# A helical minibinder against the molybdopterin synthase sulfur carrier subunit

The target was the bacterial sulfur carrier subunit of molybdopterin synthase, a small protein that delivers sulfur for molybdenum cofactor biosynthesis. Its site was a largely hydrophobic stretch of strands and loops, bordered by charged and polar side chains.

Target sequence: MSVHVKYFASLRETIGRSSDEISITGPATVEQIWQQTTSGMQRPERVLVAINQEYADFAQVVNDGDEVAFFPPVTGG

Starting sequence of the 75-residue minibinder: SYVERVSARAMELANNGKYDDAIDFARDNGLVYVARAAEDFLGMLRAEGASEDDLRDFRVYLSILLKIAVREANQ

Modelled complex:
């Protein structure tokens, strides 16, 4: 099972890279993907997520071939 | 809706490689926070050489930002 992970905006600098490709052995939540790709890094702020370009949350299950994008919030102020 | 129309036009510009025009269009039509976020990311990517993968990532990021703006406008 293969998942493509992307980091957008300032997260590229925080994480130190623009993407990861990871293998998972079964269904995994977005939270589990974050823990695996960042080696358990504390989320530096309210990190947001999209699965296949659709806004999502960290409890959602990620499937084989999905693209998971992490990005910081866009504020109205 | 207005936000949907602005979003569709901005994505059309971006999909045709007119990134600065897409940002300006979004800003000029009231999506100022989307425009600022997109502008900041594009600037970062250009400072790093703006590879084709980076420009694809920019288009994906802009698409996500615009979808969030549409979702918020519909609430």
């Amino acid at each position: 099972m293969s998942v493509h992970v992307k980091y957008f905006a300032s997260l590229r600098e925080t994480i130190g890279r623009s993407s990861d490709e990871i293998s998972i052995t079964g269904p995994a939540t977005v939270e589990q993907i974050w823990q695996q790709t960042t080696s358990g890094m504390q989320r530096p702020e309210r990190v947001l997520v999209a699965i296949n370009q659709e806004y999502a949350d960290f409890a959602q299950v990620v499937n084989d071939g999905d693209e998971v994008a992490f990005f910081p919030p866009v504020t109205g102020g | 809706s207005y936000v949907e129309r602005v979003s569709a036009r901005a994505m059309e510009l971006a999909n045709n490689g007119k990134y600065d025009d897409a940002i300006d269009f979004a800003r000029d039509n009231g999506l100022v926070y989307v425009a600022r976020a997109a502008e900041d990311f594009l600037g970062m990517l250009r400072a790093e050489g703006a590879s084709e993968d980076d420009l694809r990532d920019f288009r994906v990021y802009l698409s996500i930002l615009l979808k969030i703006a549409v979702r918020e406008a519909n609430q």

Every complex described here was modelled, and every binding outcome was predicted from those models rather than measured. Each mutant was compared with the parent sequence, the best design at that point, and its substitutions were carried forward only if the prediction improved.

## The aromatic patch at target Phe8 and Phe71

The first mutant, F41L/I64V, shrank two hydrophobic side chains. Binder Phe41, in helix 3, had rested against target Phe8, Ala9 and Arg12, and binder Ile64, in helix 4, against target Ala50, Gln53 and Phe71. With F41L/I64V, the design was predicted to rank far below the parent sequence as a binder. No reliable binding arrangement emerged. The smaller residues may have left the interface underfilled, although their effects could not be separated.

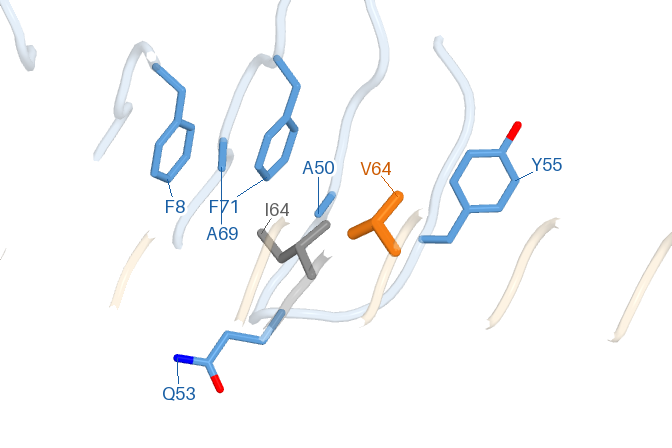
The binder's I64V substitution, with the old side chain in gray, the new one in orange, and target residues including Ala50, Gln53 and Phe71 in blue. These views use one predicted model apiece and draw its polar contacts as dashes; the text counts only contacts that most of the models share.

F41Y/Y61F added a hydroxyl to binder Phe41 and removed one from binder Tyr61, which had touched target Phe8, Ala9 and Phe71. Once both were in place, the binder was expected to hold the target far more loosely. Binder Phe61 kept the same partners, but Tyr41 retained only target Ala9. Target Arg12 exchanged its salt bridges to binder Asp54 and Asp57 for one to Glu48, and binder Arg71 reached target Tyr55. This suggested a poorly accommodated hydroxyl at position 41, without clearing Y61F.

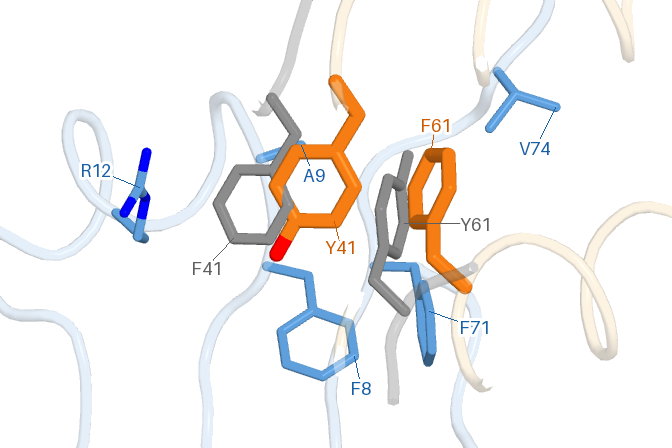
F41Y and Y61F beside target Phe8, Ala9, Arg12, Phe71 and Val74.

D54G/Y61H replaced the same tyrosine along with binder Asp54, a salt-bridge partner of target Arg12. After these substitutions, the computed affinity was lower. Binder Gly54 made no lasting contact, and His61 touched target Phe8 and Phe71 but not Ala9. Binder Ile68 also left target Phe71. New contacts from binder Glu48 to target Arg12 and from binder Ile64 to target Glu54 apparently did not compensate. Glycine may also have weakened helix 4.

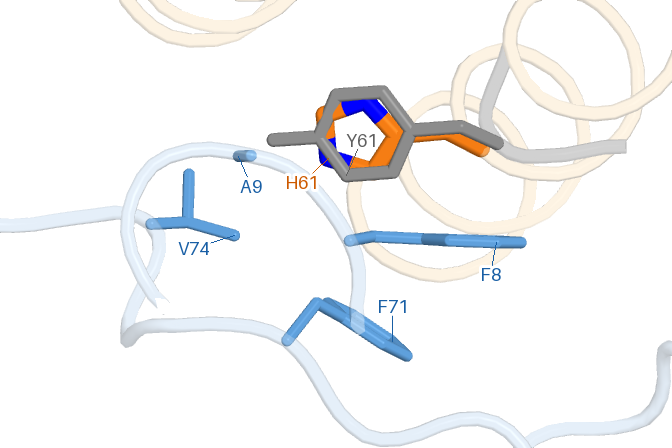
Y61H near target Phe8, Ala9, Phe71 and Val74.

F41R/M44K/I68V altered binder Phe41 again, with Met44, which had lain against target Ala9 and Glu13, and Ile68, which had met target Tyr55 and Phe71. This mutant's predicted affinity was far below that of the parent sequence, and the binder could not be placed with confidence. Two new positive charges near target Arg12, at the expense of nonpolar packing, were a plausible cause, though the shorter valine may have contributed.

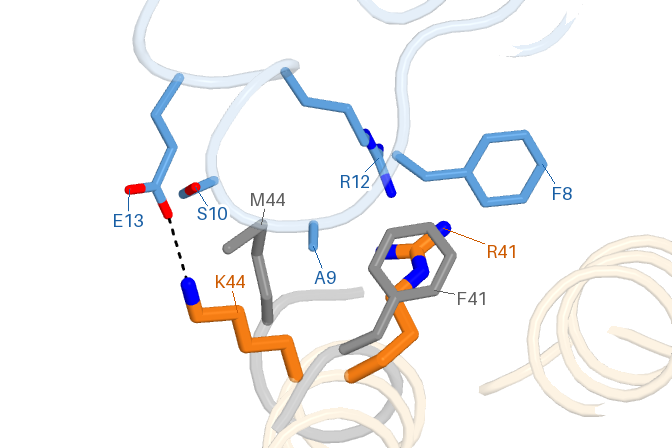
F41R and M44K facing target Phe8, Ala9, Ser10, Arg12 and Glu13.

L45E/V60H/I64F changed binder Leu45, which had only grazed target Arg12, binder Val60, which had touched target Phe8 and Gln53, and the nearby binder Ile64. With these substitutions, the design was expected to rank far below the parent sequence. The model gave no dependable complex to inspect. Two rings may have been too bulky for spaces that had held valine and isoleucine.

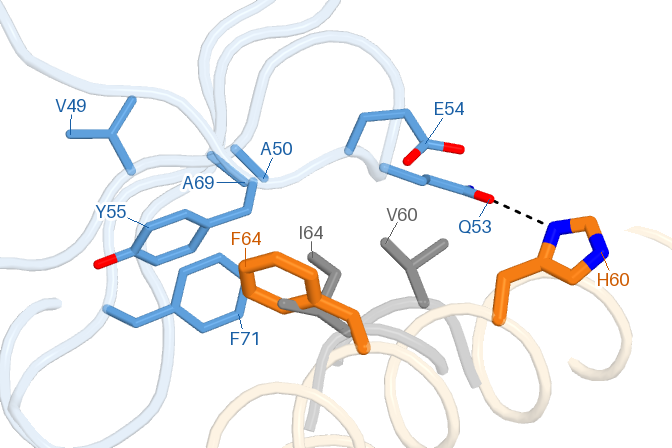
V60H and I64F with target residues including Ala50, Gln53, Tyr55 and Phe71.

## The target's tail and the edges of the patch

Y33D put a short acid in place of binder Tyr33, which had leaned on Thr75 and Gly76 in the target's C-terminal tail. Once it was introduced, the binder was predicted to bind more tightly, and this mutant became the parent sequence. Binder Asp33 merely brushed target Val74 and Thr75, while binder Met44 gained contact with target Arg12. Packing a ring against the tail therefore seemed dispensable, perhaps because restraining a flexible segment costs entropy.

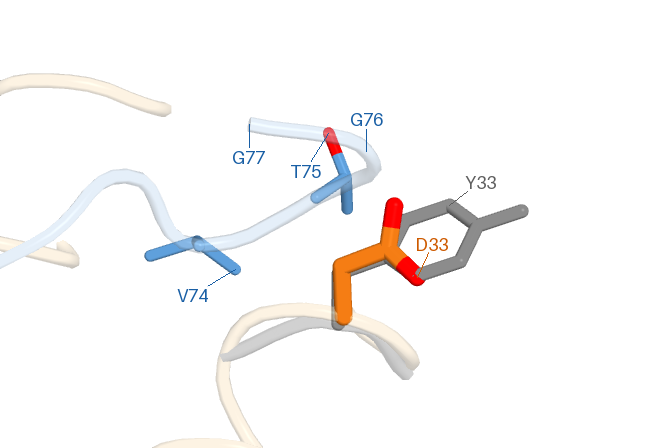
Y33D beside target Val74, Thr75, Gly76 and Gly77.

E48K/I68M reversed the charge of binder Glu48, by then salt-bridged to target Arg12, and replaced binder Ile68 over target Tyr55 and Phe71. After E48K/I68M, the modelled affinity was higher, and both substitutions were kept. Binder Lys48 had no steady partner, Met68 touched the same two rings, and Met44 lost its contact with target Arg12. Flexible methionine often suits aromatic surfaces, but the contacts did not explain the gain.

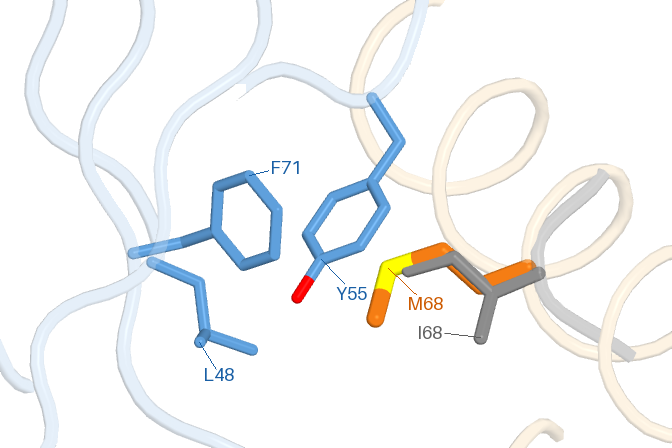
I68M against target Leu48, Tyr55 and Phe71.

D57W replaced binder Asp57, which had touched target Lys6 and Phe8 and formed salt bridges with target Lys6 and Arg12. Relative to the parent sequence, this mutant's computed affinity was far lower. The tryptophan spread across target Lys6, Phe8, Gln53, Glu67, Ala69 and Phe71, and the binder shifted. Binder Phe41 traded target Arg12 for Phe71, binder Met44 left target Glu13, and binder Arg56 lost a salt bridge to target Glu67. Broader packing apparently could not repay the lost charge pairing.

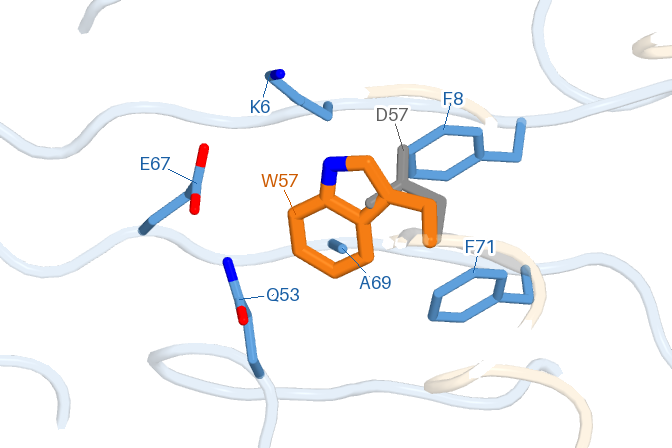
D57W, with the old binder overlaid on the new pose, among target Lys6, Phe8, Gln53, Glu67, Ala69 and Phe71.

G17N/D40E/M68I changed binder Gly17 and Asp40, neither in steady contact with the target, and restored isoleucine where Met68 had met target Tyr55 and Phe71. With these substitutions, the design was predicted to rank alongside the parent sequence, which was retained. Binder Ile68 touched the same rings, and the other two positions stayed out of contact. Position 68 thus appeared to accept either hydrophobic residue, a reason not to credit the earlier gain to methionine alone.

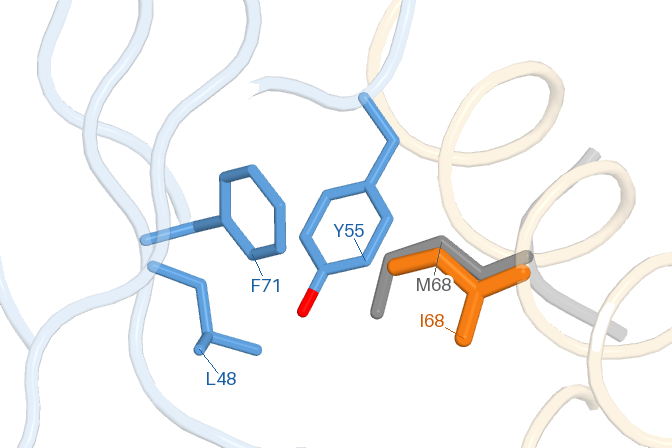
M68I against target Leu48, Tyr55 and Phe71.

V34A/R56E/Y61F combined three binder substitutions. Val34 had skimmed target Val74, Arg56 had paired with target Glu67 while lying near the like-charged target Lys6, and Tyr61 had covered the aromatic patch. Once they were made, the expected binding was looser. Binder Ala34 and Glu56 had no stable contacts, whereas Phe61 kept its partners. New contacts elsewhere included a hydrogen bond from binder Ser63 to target Gln53. The lost salt bridge may have outweighed any relief of repulsion, though the other substitutions could have shared the blame.

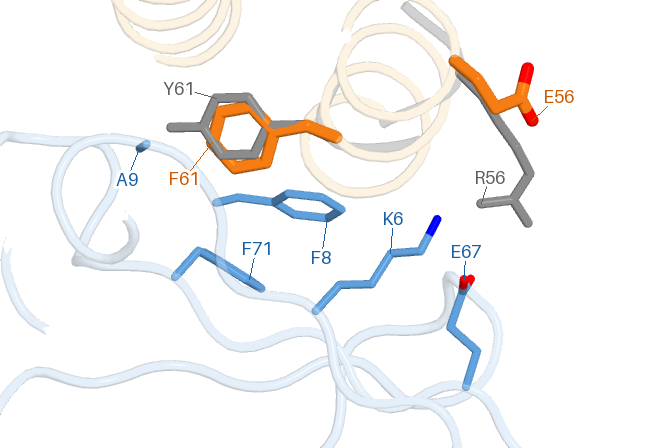
R56E and Y61F with target Lys6, Phe8, Ala9, Glu67 and Phe71.

## The binder's scaffold and the target loops at Gln53 and Val74

Y19H altered binder Tyr19, a helix 2 residue with no steady target contact. After Y19H, the predicted affinity was far lower. His19 was likewise out of contact, yet binder Ile64, Lys67 and Met68 lost their packing against target Gln53, Glu54 and Phe71, respectively. The tyrosine may have supported the fold that presented helix 4 to the target.

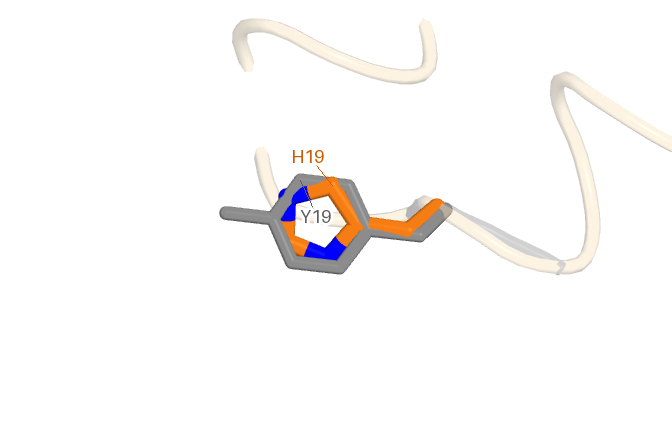
Y19H, with the old binder overlaid on the new pose and no target residue near enough to draw.

R36K/A37L/K67E changed binder Arg36, which had grazed target Thr75, and binder Ala37, which had sat against target Val74. It also replaced binder Lys67, which had formed a hydrogen bond to the backbone of target Gln53 and a salt bridge with target Glu54. This mutant's modelled affinity fell far short of the parent sequence's. Binder Lys36 made no steady contact, Leu37 still met target Val74, and Glu67 lay against target Tyr55. The bridge from binder Asp54 to target Arg12 also broke. Repulsion from target Glu54 was a likely contributor, possibly with crowding by leucine.

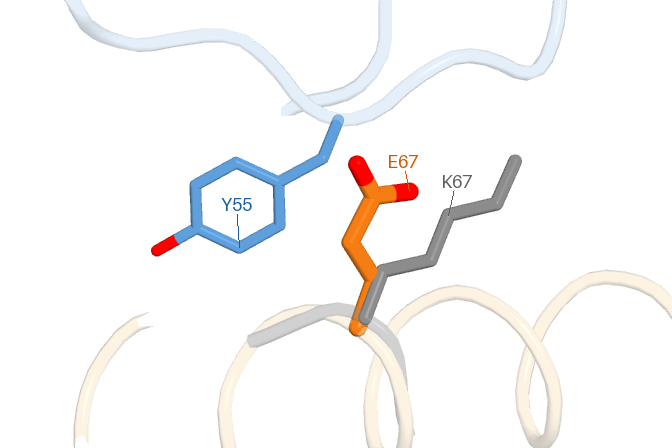
K67E near target Tyr55, with the old binder overlaid on the new pose.

K67R changed only that lysine, the partner of target Gln53 and Glu54, and preserved its charge. With K67R, the design was predicted to rank far below the parent sequence. Binder Arg67 touched target Gln53 but made neither the hydrogen bond nor the salt bridge. Positive charge alone seemed insufficient, perhaps because the broad guanidinium group could not adopt lysine's geometry.

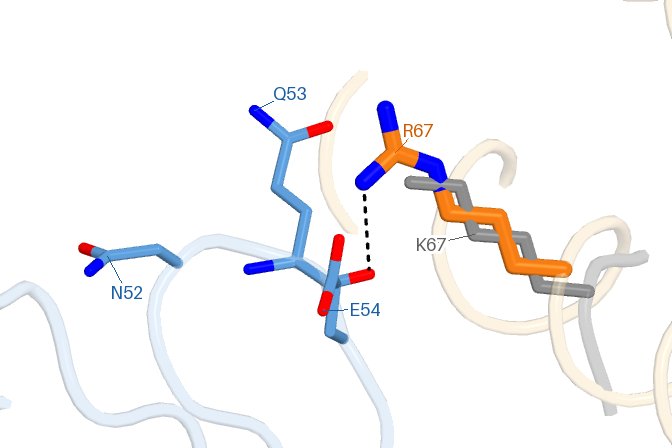
K67R beside target Asn52, Gln53 and Glu54.

A37S/V60T introduced hydroxyls at binder Ala37, which had contacted target Val74, and binder Val60, which had contacted target Phe8 and Gln53. Once both were present, the binder was expected to hold the target more loosely. Binder Ser37 only brushed target Val74 and Thr75, Thr60 kept valine's partners, and Arg56 lost its bridge to target Glu67. Polar groups against nonpolar surfaces probably carried a desolvation cost at one or both positions.

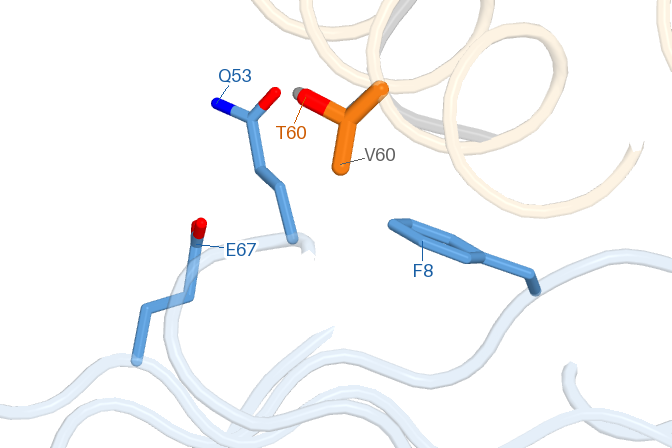
V60T with target Phe8, Gln53 and Glu67.

A10S/E12R/S63N changed binder Ala10 and Glu12, helix 1 residues without steady target contacts, and binder Ser63, which had just reached target Gln53. After these substitutions, the computed affinity was higher, and all three entered the parent sequence. Binder Asn63 formed a hydrogen bond with target Gln53, while binder Lys67 gave up its backbone hydrogen bond but kept its bridge to target Glu54. The amide's longer reach was a plausible explanation, although the helix 1 changes could have helped indirectly.

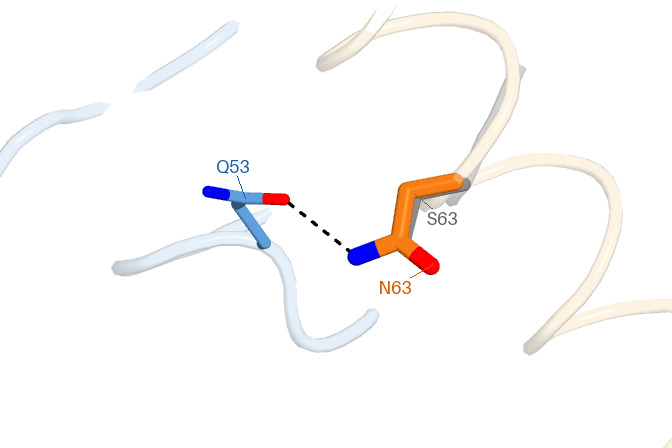
S63N beside target Gln53.

L65F enlarged binder Leu65, which had rested on target Val74. Against the parent sequence, this mutant's predicted affinity was far lower, and no trustworthy binding mode was found. The rigid ring may not have fitted the space occupied by leucine.

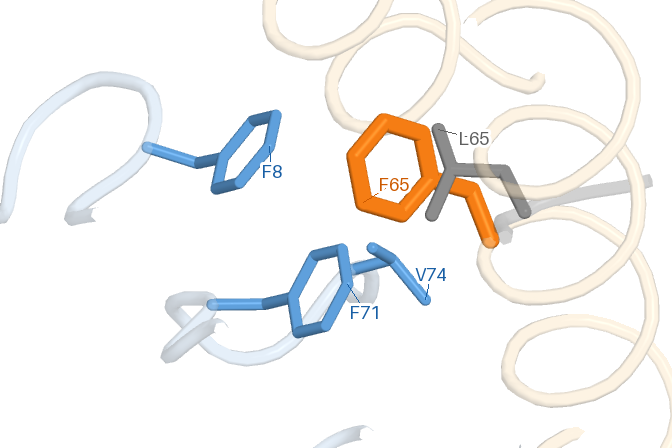
L65F near target Phe8, Phe71 and Val74.

## The interface as a whole

The best design carried A10S/E12R/Y33D/E48K/S63N/I68M. It was predicted to bind far better than the starting design, through a confidently modelled interface.

Final sequence: SYVERVSARSMRLANNGKYDDAIDFARDNGLVDVARAAEDFLGMLRAKGASEDDLRDFRVYLNILLKMAVREANQ

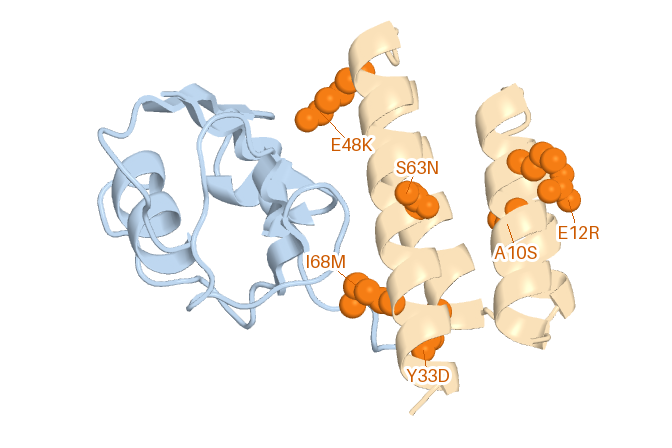
The final complex, with the target in pale blue, the binder in pale orange, and side chains that differ from the start as orange spheres.

The predictions favored a closely fitted hydrophobic face on binder helices 3 and 4. Binder Phe41 and Tyr61 supplied aromatic rings, and Val60 and Ile64 branched aliphatic groups, over the patch around target Phe8 and Phe71. Binder Met44 covered target Ala9 and Glu13, a small Ala37 and an aliphatic Leu65 met target Val74, and either methionine or isoleucine served at position 68.

Around that face, they favored specific polar partners: acids at binder positions 54 and 57 for target Arg12, the latter also for target Lys6, arginine at 56 for target Glu67, lysine at 67 for target Glu54, and possibly asparagine at 63 for target Gln53. Aspartate was preferred to tyrosine at binder position 33, beside the tail. The predictions argued against resizing the central hydrophobic residues or making them polar, trading the salt bridges of binder Asp57 for bulk, treating arginine as equivalent to binder Lys67, and assuming that binder Tyr19 was free to change because it lay outside the interface.